Researcher: The target is TsaB, the tRNA (adenosine(37)-N6)-threonylcarbamoyltransferase complex dimerization subunit type 1 from Candidatus Kuenenbacteria.

Target sequence: MILFINTASSENITLALLDGKGEILVKKKIAAKYKQSEKLLVGIDRLMGGRKNLKKLIGIIAVKGPGSFTALRIGITTANTMAFGLRIPVVGVTDGLLEKLIKEGVSNLKKAKVGNYVMPEYGAEPNITTKKQ

Starting minibinder: MSKAKSEALKFIIHEGAIPLAMSPPLPEEEMKKKAKEIMKKDAKKLGLDDDDITEEDVEKMMKLAKELREEKKKSKDGLDFVKKFHKILFKL

The two are predicted to dock like this:
Amino acid sequence: MILFINTASSENITLALLDGKGEILVKKKIAAKYKQSEKLLVGIDRLMGGRKNLKKLIGIIAVKGPGSFTALRIGITTANTMAFGLRIPVVGVTDGLLEKLIKEGVSNLKKAKVGNYVMPEYGAEPNITTKKQ
Amino acid sequence: MSKAKSEALKFIIHEGAIPLAMSPPLPEEEMKKKAKEIMKKDAKKLGLDDDDITEEDVEKMMKLAKELREEKKKSKDGLDFVKKFHKILFKL
Repeated sequence: MILFINTASSENITLALLDGKGEILVKKKIAAKYKQSEKLLVGIDRLMGGRKNLKKLIGIIAVKGPGSFTALRIGITTANTMAFGLRIPVVGVTDGLLEKLIKEGVSNLKKAKVGNYVMPEYGAEPNITTKKQ
Repeated sequence: MSKAKSEALKFIIHEGAIPLAMSPPLPEEEMKKKAKEIMKKDAKKLGLDDDDITEEDVEKMMKLAKELREEKKKSKDGLDFVKKFHKILFKL
């Protein structure tokens, strides 16, 4: 199984479990205007089925941008930390259509090494826009 | 310091600690040098200057990397590890 995490939006979290081919097994969209980090963990815990699915994970796909830096940080940090703890690969994908993101992510996982980590997209600022604060 | 810069520094500290924790144990001065290299590289990606990074920030990353190593030894699974670490990182 592959875990997909998209927190690029400050309004919503998208989670999915995929098979090894990238077919969607379960998809969840969580409204996350408030308590984004807590809602992300609860959503992942539910997808893990009390950790039943956790042992079946072979990789993680995280959206790395573009998007709100604060929201992206939550998803990226969680994905990197999980991959570290589970000793599985993690890859980043750029926000776009879900099917394209999944296809790119699954392809990237085939090349990935354990120990790599996801970083945000080039030129992203620590807010939702690139405007100067 | 702006809120945006503060968020970027927190991100750099958190994410840089991961590759630092994955590397073989290093003498303190070599670990600090590697931590500074990681922070400078990541700062450029996020639009920060090298001058935005303090010695205290480097020491925070090093401390976090040591904690990651210890918690990984103790944790039952990756989700237990993430839950424990997530509370520390996002309650700041």

Modeller: All structures and binding outcomes here come from computation rather than measurement.

Researcher: What do L46K in the binder's helix 2 and D77L in a loop do?

Modeller: Predicted affinity is about the same, so the starting design remains the parent, the best so far. Binder Lys46 hydrogen-bonds to the backbone of target Pro120, which leucine only grazed. Position 77 loses its salt bridge to target Arg51 and shifts onto Gly85 and Leu86, but binder Asp80 picks up that bridge, perhaps compensating.

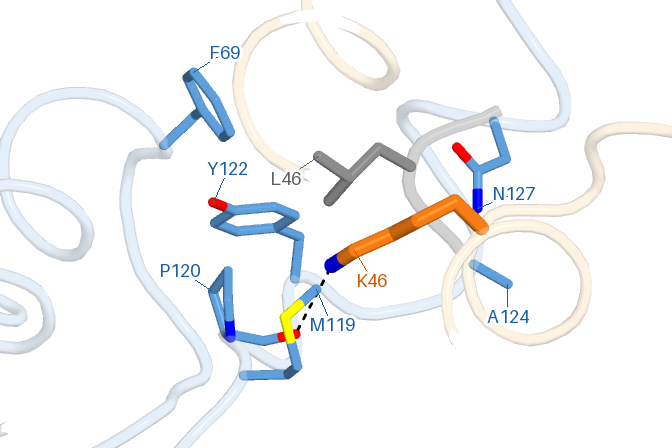
L46K near target Phe69 and Pro120, with the old side chain gray, the new one orange and target residues blue. Dashes in these pictures mark polar contacts in a single prediction; the discussion ignores those that don't recur across predictions.

Researcher: And E7G in helix 1 with L68F in helix 3?

Modeller: Expected binding hardly moves. Glycine gives up the salt bridge to target Arg73 and most contact with Phe69, while position 68 rests on target Phe84 either way. That bridge seems dispensable here.

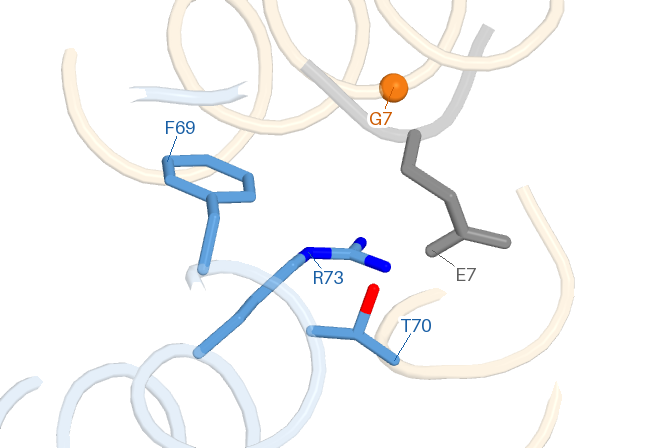
E7G beside target Phe69, Thr70 and Arg73.

Researcher: What about D77P with V82T in helix 4?

Modeller: The prediction is level with the parent. Binder Asp80 again replaces Asp77 as the partner of target Arg51. Threonine, similar in shape to valine, keeps the packing against target Thr81 and Met82 and adds Thr78.

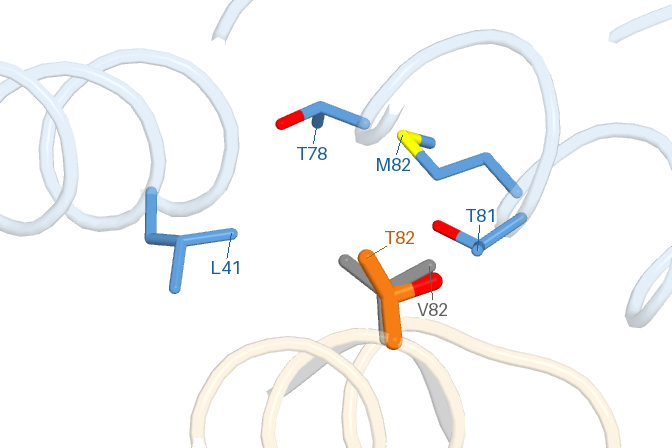
V82T among target Thr78, Thr81 and Met82.

Researcher: Suppose D77L comes with K83E in helix 4.

Modeller: No real change is predicted. The charge reversal swaps a salt bridge with target Asp45 for one with Arg51, which binder Leu77 now only brushes. With both charges nearby, this patch may accept either sign.

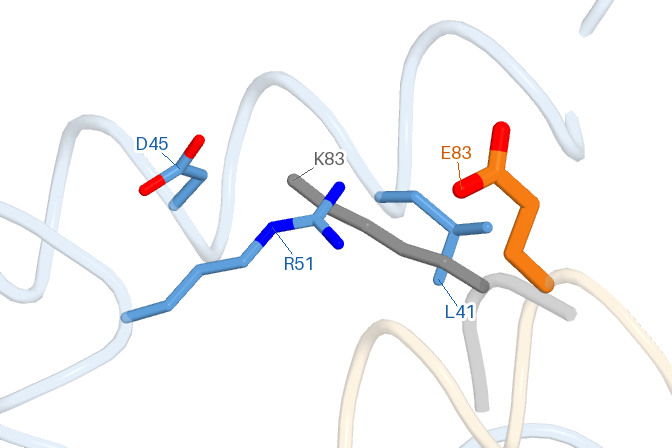
K83E with target Leu41, Asp45 and Arg51.

Researcher: And D77L with K72S in helix 3?

Modeller: Predicted affinity holds steady. Serine stays against target Phe84 and replaces lysine's like-charge encounter with target Arg87 by a hydrogen bond. Binder Leu77 touches target Arg51 but cannot form a salt bridge, so the effects may cancel.

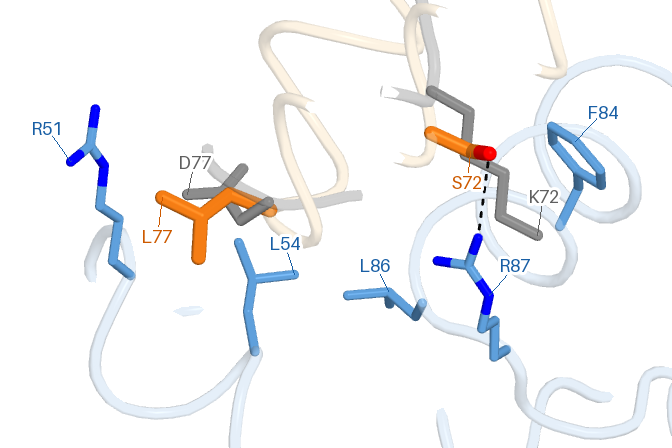
K72S and D77L near target Arg51, Phe84 and Arg87.

Researcher: How does L46V fare with F81E in helix 4?

Modeller: This variant is a predicted tie. Valine sits more closely against target Phe69 and Pro120. Glutamate retains target Thr81 but loses the aromatic ring's contacts with Phe84 and Gly85.

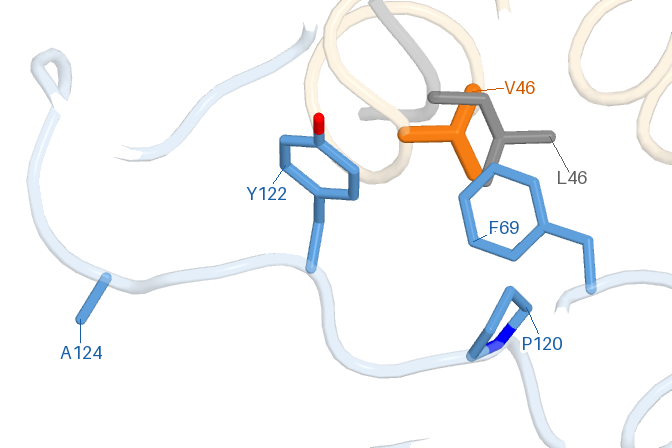
L46V beside target Phe69 and Pro120.

Researcher: What of D42E in helix 2 and H86Q in helix 4?

Modeller: Modelled binding is essentially unchanged, leaving the starting design as parent. Either acid lies against target Met119. Glutamine keeps target Leu41 but drops histidine's contact with Ser37 and hydrogen bond to Thr78.

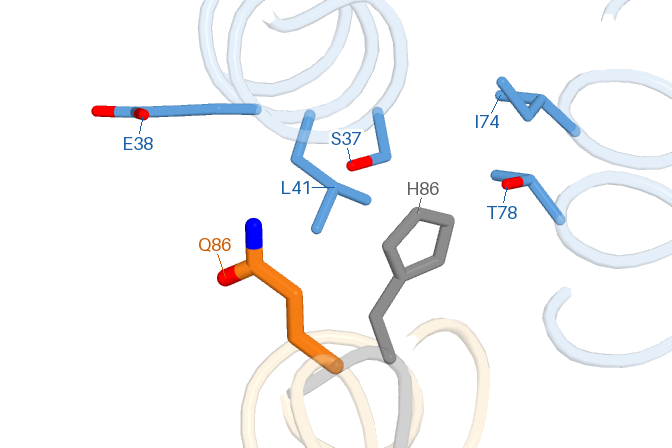
H86Q near target Ser37, Leu41 and Thr78.

Researcher: What happens with F11L and P19A, both in helix 1?

Modeller: Predicted affinity rises, and this variant becomes the parent. Binder Leu11 keeps target Arg73, Met119 and Pro120 while releasing Phe69 and Ile76. Alanine touches target Tyr117 as proline did. Contacts alone don't explain the gain. Leucine may fit more easily, or removing proline may steady the helix.

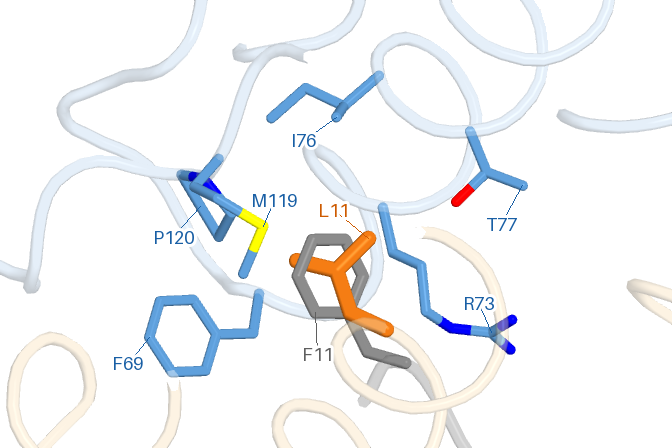
F11L among target Phe69, Arg73, Ile76 and Pro120.

Researcher: And I18L with M22Q, along the same helix?

Modeller: They bring a predicted gain, and both are carried forward. Leucine keeps target Asn80 and Phe84 and adds Tyr117. Where methionine only packed against target Phe84 and Gly115, glutamine hydrogen-bonds to the Gly115 backbone and to Tyr117. Its amide plausibly suits these polar groups, though neither mutation is tested alone.

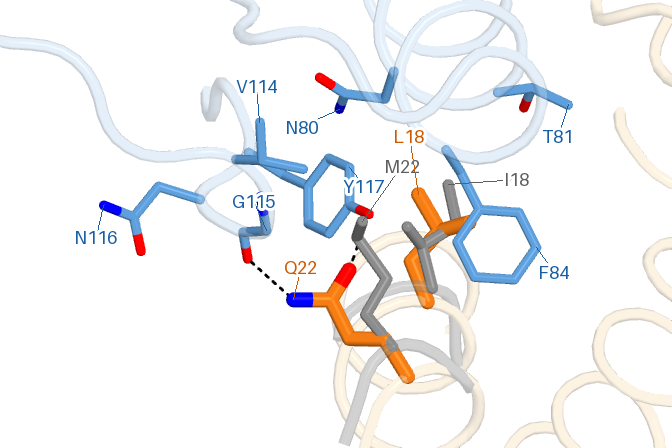
M22Q and I18L with target Phe84, Gly115 and Tyr117.

Researcher: What does the reversal L11F do alongside H86L?

Modeller: The pair is expected to hurt, so the parent stays. Phenylalanine regains target Phe69 and Met119. Binder Leu86 packs against target Leu41, Thr78 and Thr81 but lacks the hydrogen bond histidine makes to Ser37 in this parent. Extra bulk or the missing bond could be responsible.

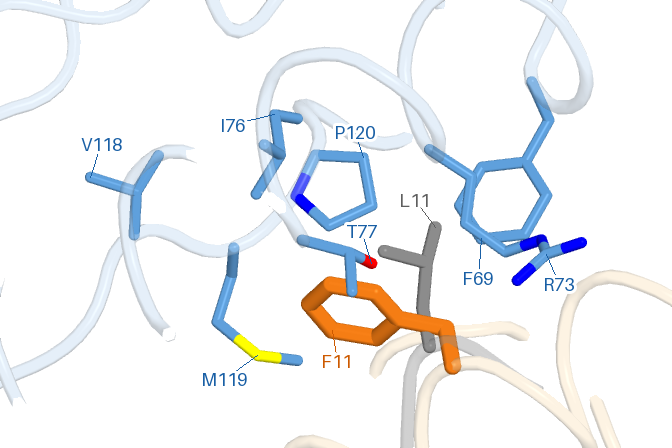
L11F among target Phe69, Arg73 and Met119.

Researcher: How about K10G in helix 1 with L46H?

Modeller: Predicted affinity falls. Glycine removes a like charge near target Arg73, but also the packing there. Histidine keeps target Pro120 and trades Met119 for a hydrogen bond to Tyr122. Glycine's flexibility may also loosen the helix. Neither mutation is kept.

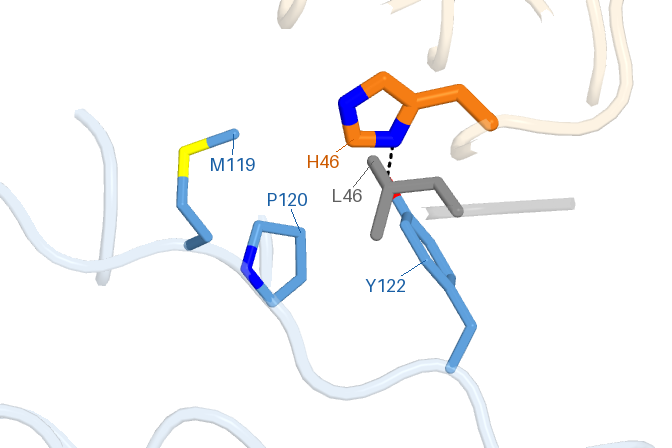
L46H beside target Met119, Pro120 and Tyr122.

Researcher: And L18F with G78S in helix 4?

Modeller: That is a predicted loss, and the parent stands. Phenylalanine adds target Thr81 to leucine's contacts, and serine hydrogen-bonds to the backbone of target Gly85, which glycine scarcely reached. However, binder His14 loses target Thr77 and its hydrogen bond to Thr81, suggesting that added bulk displaces a neighbour.

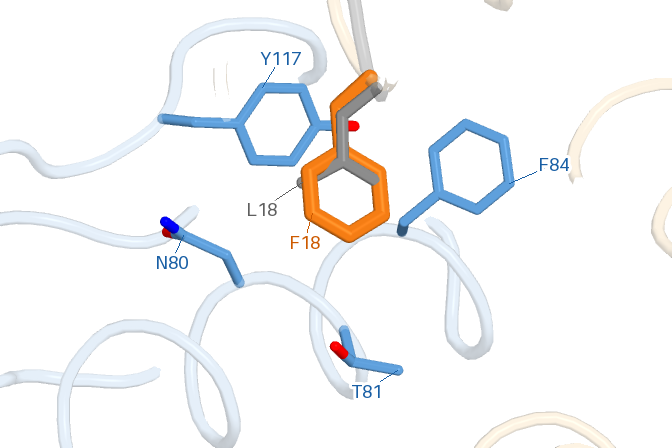
L18F with target Asn80, Thr81, Phe84 and Tyr117.

Researcher: What comes of A4R in helix 1 and L79V in helix 4?

Modeller: A large predicted gain makes this the new parent. Position 4 loses its packing on target Ile128, and arginine only skims Phe69 and Glu125. Position 79 keeps target Leu54 but moves from Asp45 and Met48 to Arg51 and Lys55, while binder Val82 also reaches target Leu54. The shorter side chain may let helix 4 settle differently, although its effect cannot be separated from A4R.

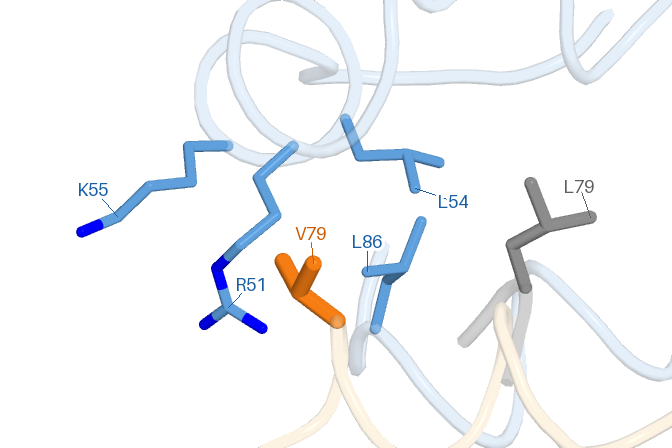
L79V near target Arg51, Leu54 and Lys55, with the old binder laid onto the new pose.

Researcher: What about L11E with F90L in the binder's tail?

Modeller: Predicted affinity falls sharply, and both are dropped. Glutamate hydrogen-bonds to target Thr77 but loses Ile76, probably putting a charge where a nonpolar group fits better. Binder Leu90 keeps target Ile74 and Thr77 but loses Ser37. Either mutation could contribute.

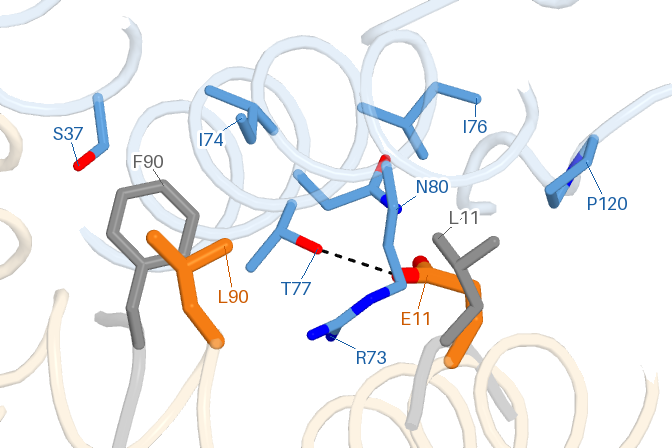
L11E and F90L among target Ser37, Ile74, Ile76 and Thr77.

Researcher: And E15Q in helix 1 with H86L?

Modeller: Together they are expected to hurt, so neither is kept. Glutamine leaves target Tyr117 and hydrogen-bonds to Asn80 and the Val118 backbone. Leucine nestles against target Leu41, Thr78, Thr81 and Met82, where this parent's histidine only grazes Leu41. Those additions don't explain the loss, though binder Leu18 and Phe81 both lose target Thr81.

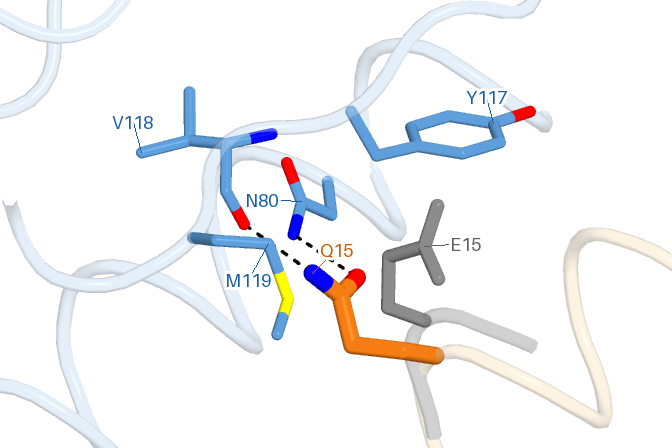
E15Q near target Asn80, Tyr117 and Val118.

Researcher: How do I12D in helix 1 and K72Q fare?

Modeller: They give a large predicted loss. Binder Ile12 hardly touched target Met119, and aspartate makes no lasting contact. Glutamine preserves the hydrogen bond to target Phe84's backbone and removes the like charge near Arg87. Since serine was tolerated at 72, I suspect Asp12 disturbs the binder's own fold, but that is an inference.

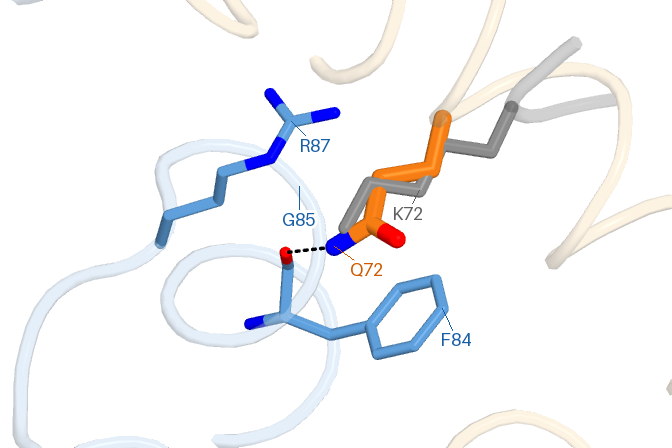
K72Q beside target Phe84, Gly85 and Arg87.

Researcher: Which design is best overall?

Modeller: The one carrying A4R, F11L, I18L, P19A, M22Q and L79V. Its predicted binding is far better than the starting design's, and its interface is modelled with confidence.

Final sequence: MSKRKSEALKLIIHEGALALAQSPPLPEEEMKKKAKEIMKKDAKKLGLDDDDITEEDVEKMMKLAKELREEKKKSKDGVDFVKKFHKILFKL

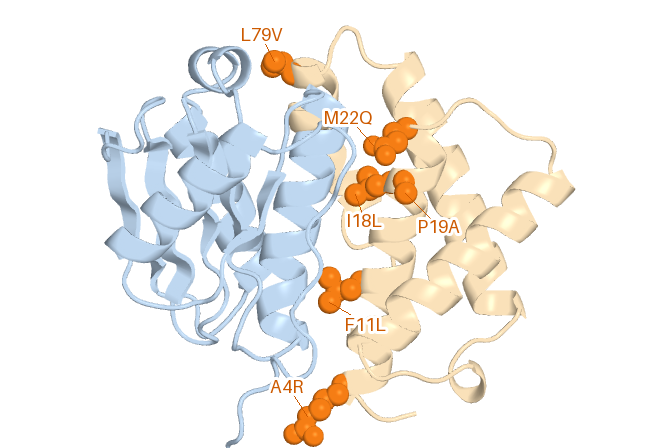
The final complex, with the target pale blue, the binder pale orange and side chains that differ from the start as orange spheres.

Researcher: So what does this target want from a binder?

Modeller: The predictions favor an interface carried mainly by helices 1 and 4, though paired mutations leave individual preferences tentative. In helix 1, they favor medium-sized nonpolar side chains: Leu11 against target Arg73, Ile76 and Pro120, and Leu18 against target Phe84 and Tyr117. Binder Gln22 supplies an amide for target Gly115 and Tyr117, and alanine suits binder position 19.

In helix 4 and the tail, they favor compact Val79 beside target Leu54, with binder Val82, Phe85, Leu89 and Phe90 covering the surface around target Leu41, Ile74, Thr77 and Met82. Binder positions 7, 77 and 83 appear tolerant, at least in the starting design.

They disfavor variants with acids at binder positions 11 or 12, phenylalanine at 11 or 18, glycine at 10 or leucine at 86. Several of these add local contacts while losing others elsewhere, so judge each mutation by how the whole binder sits.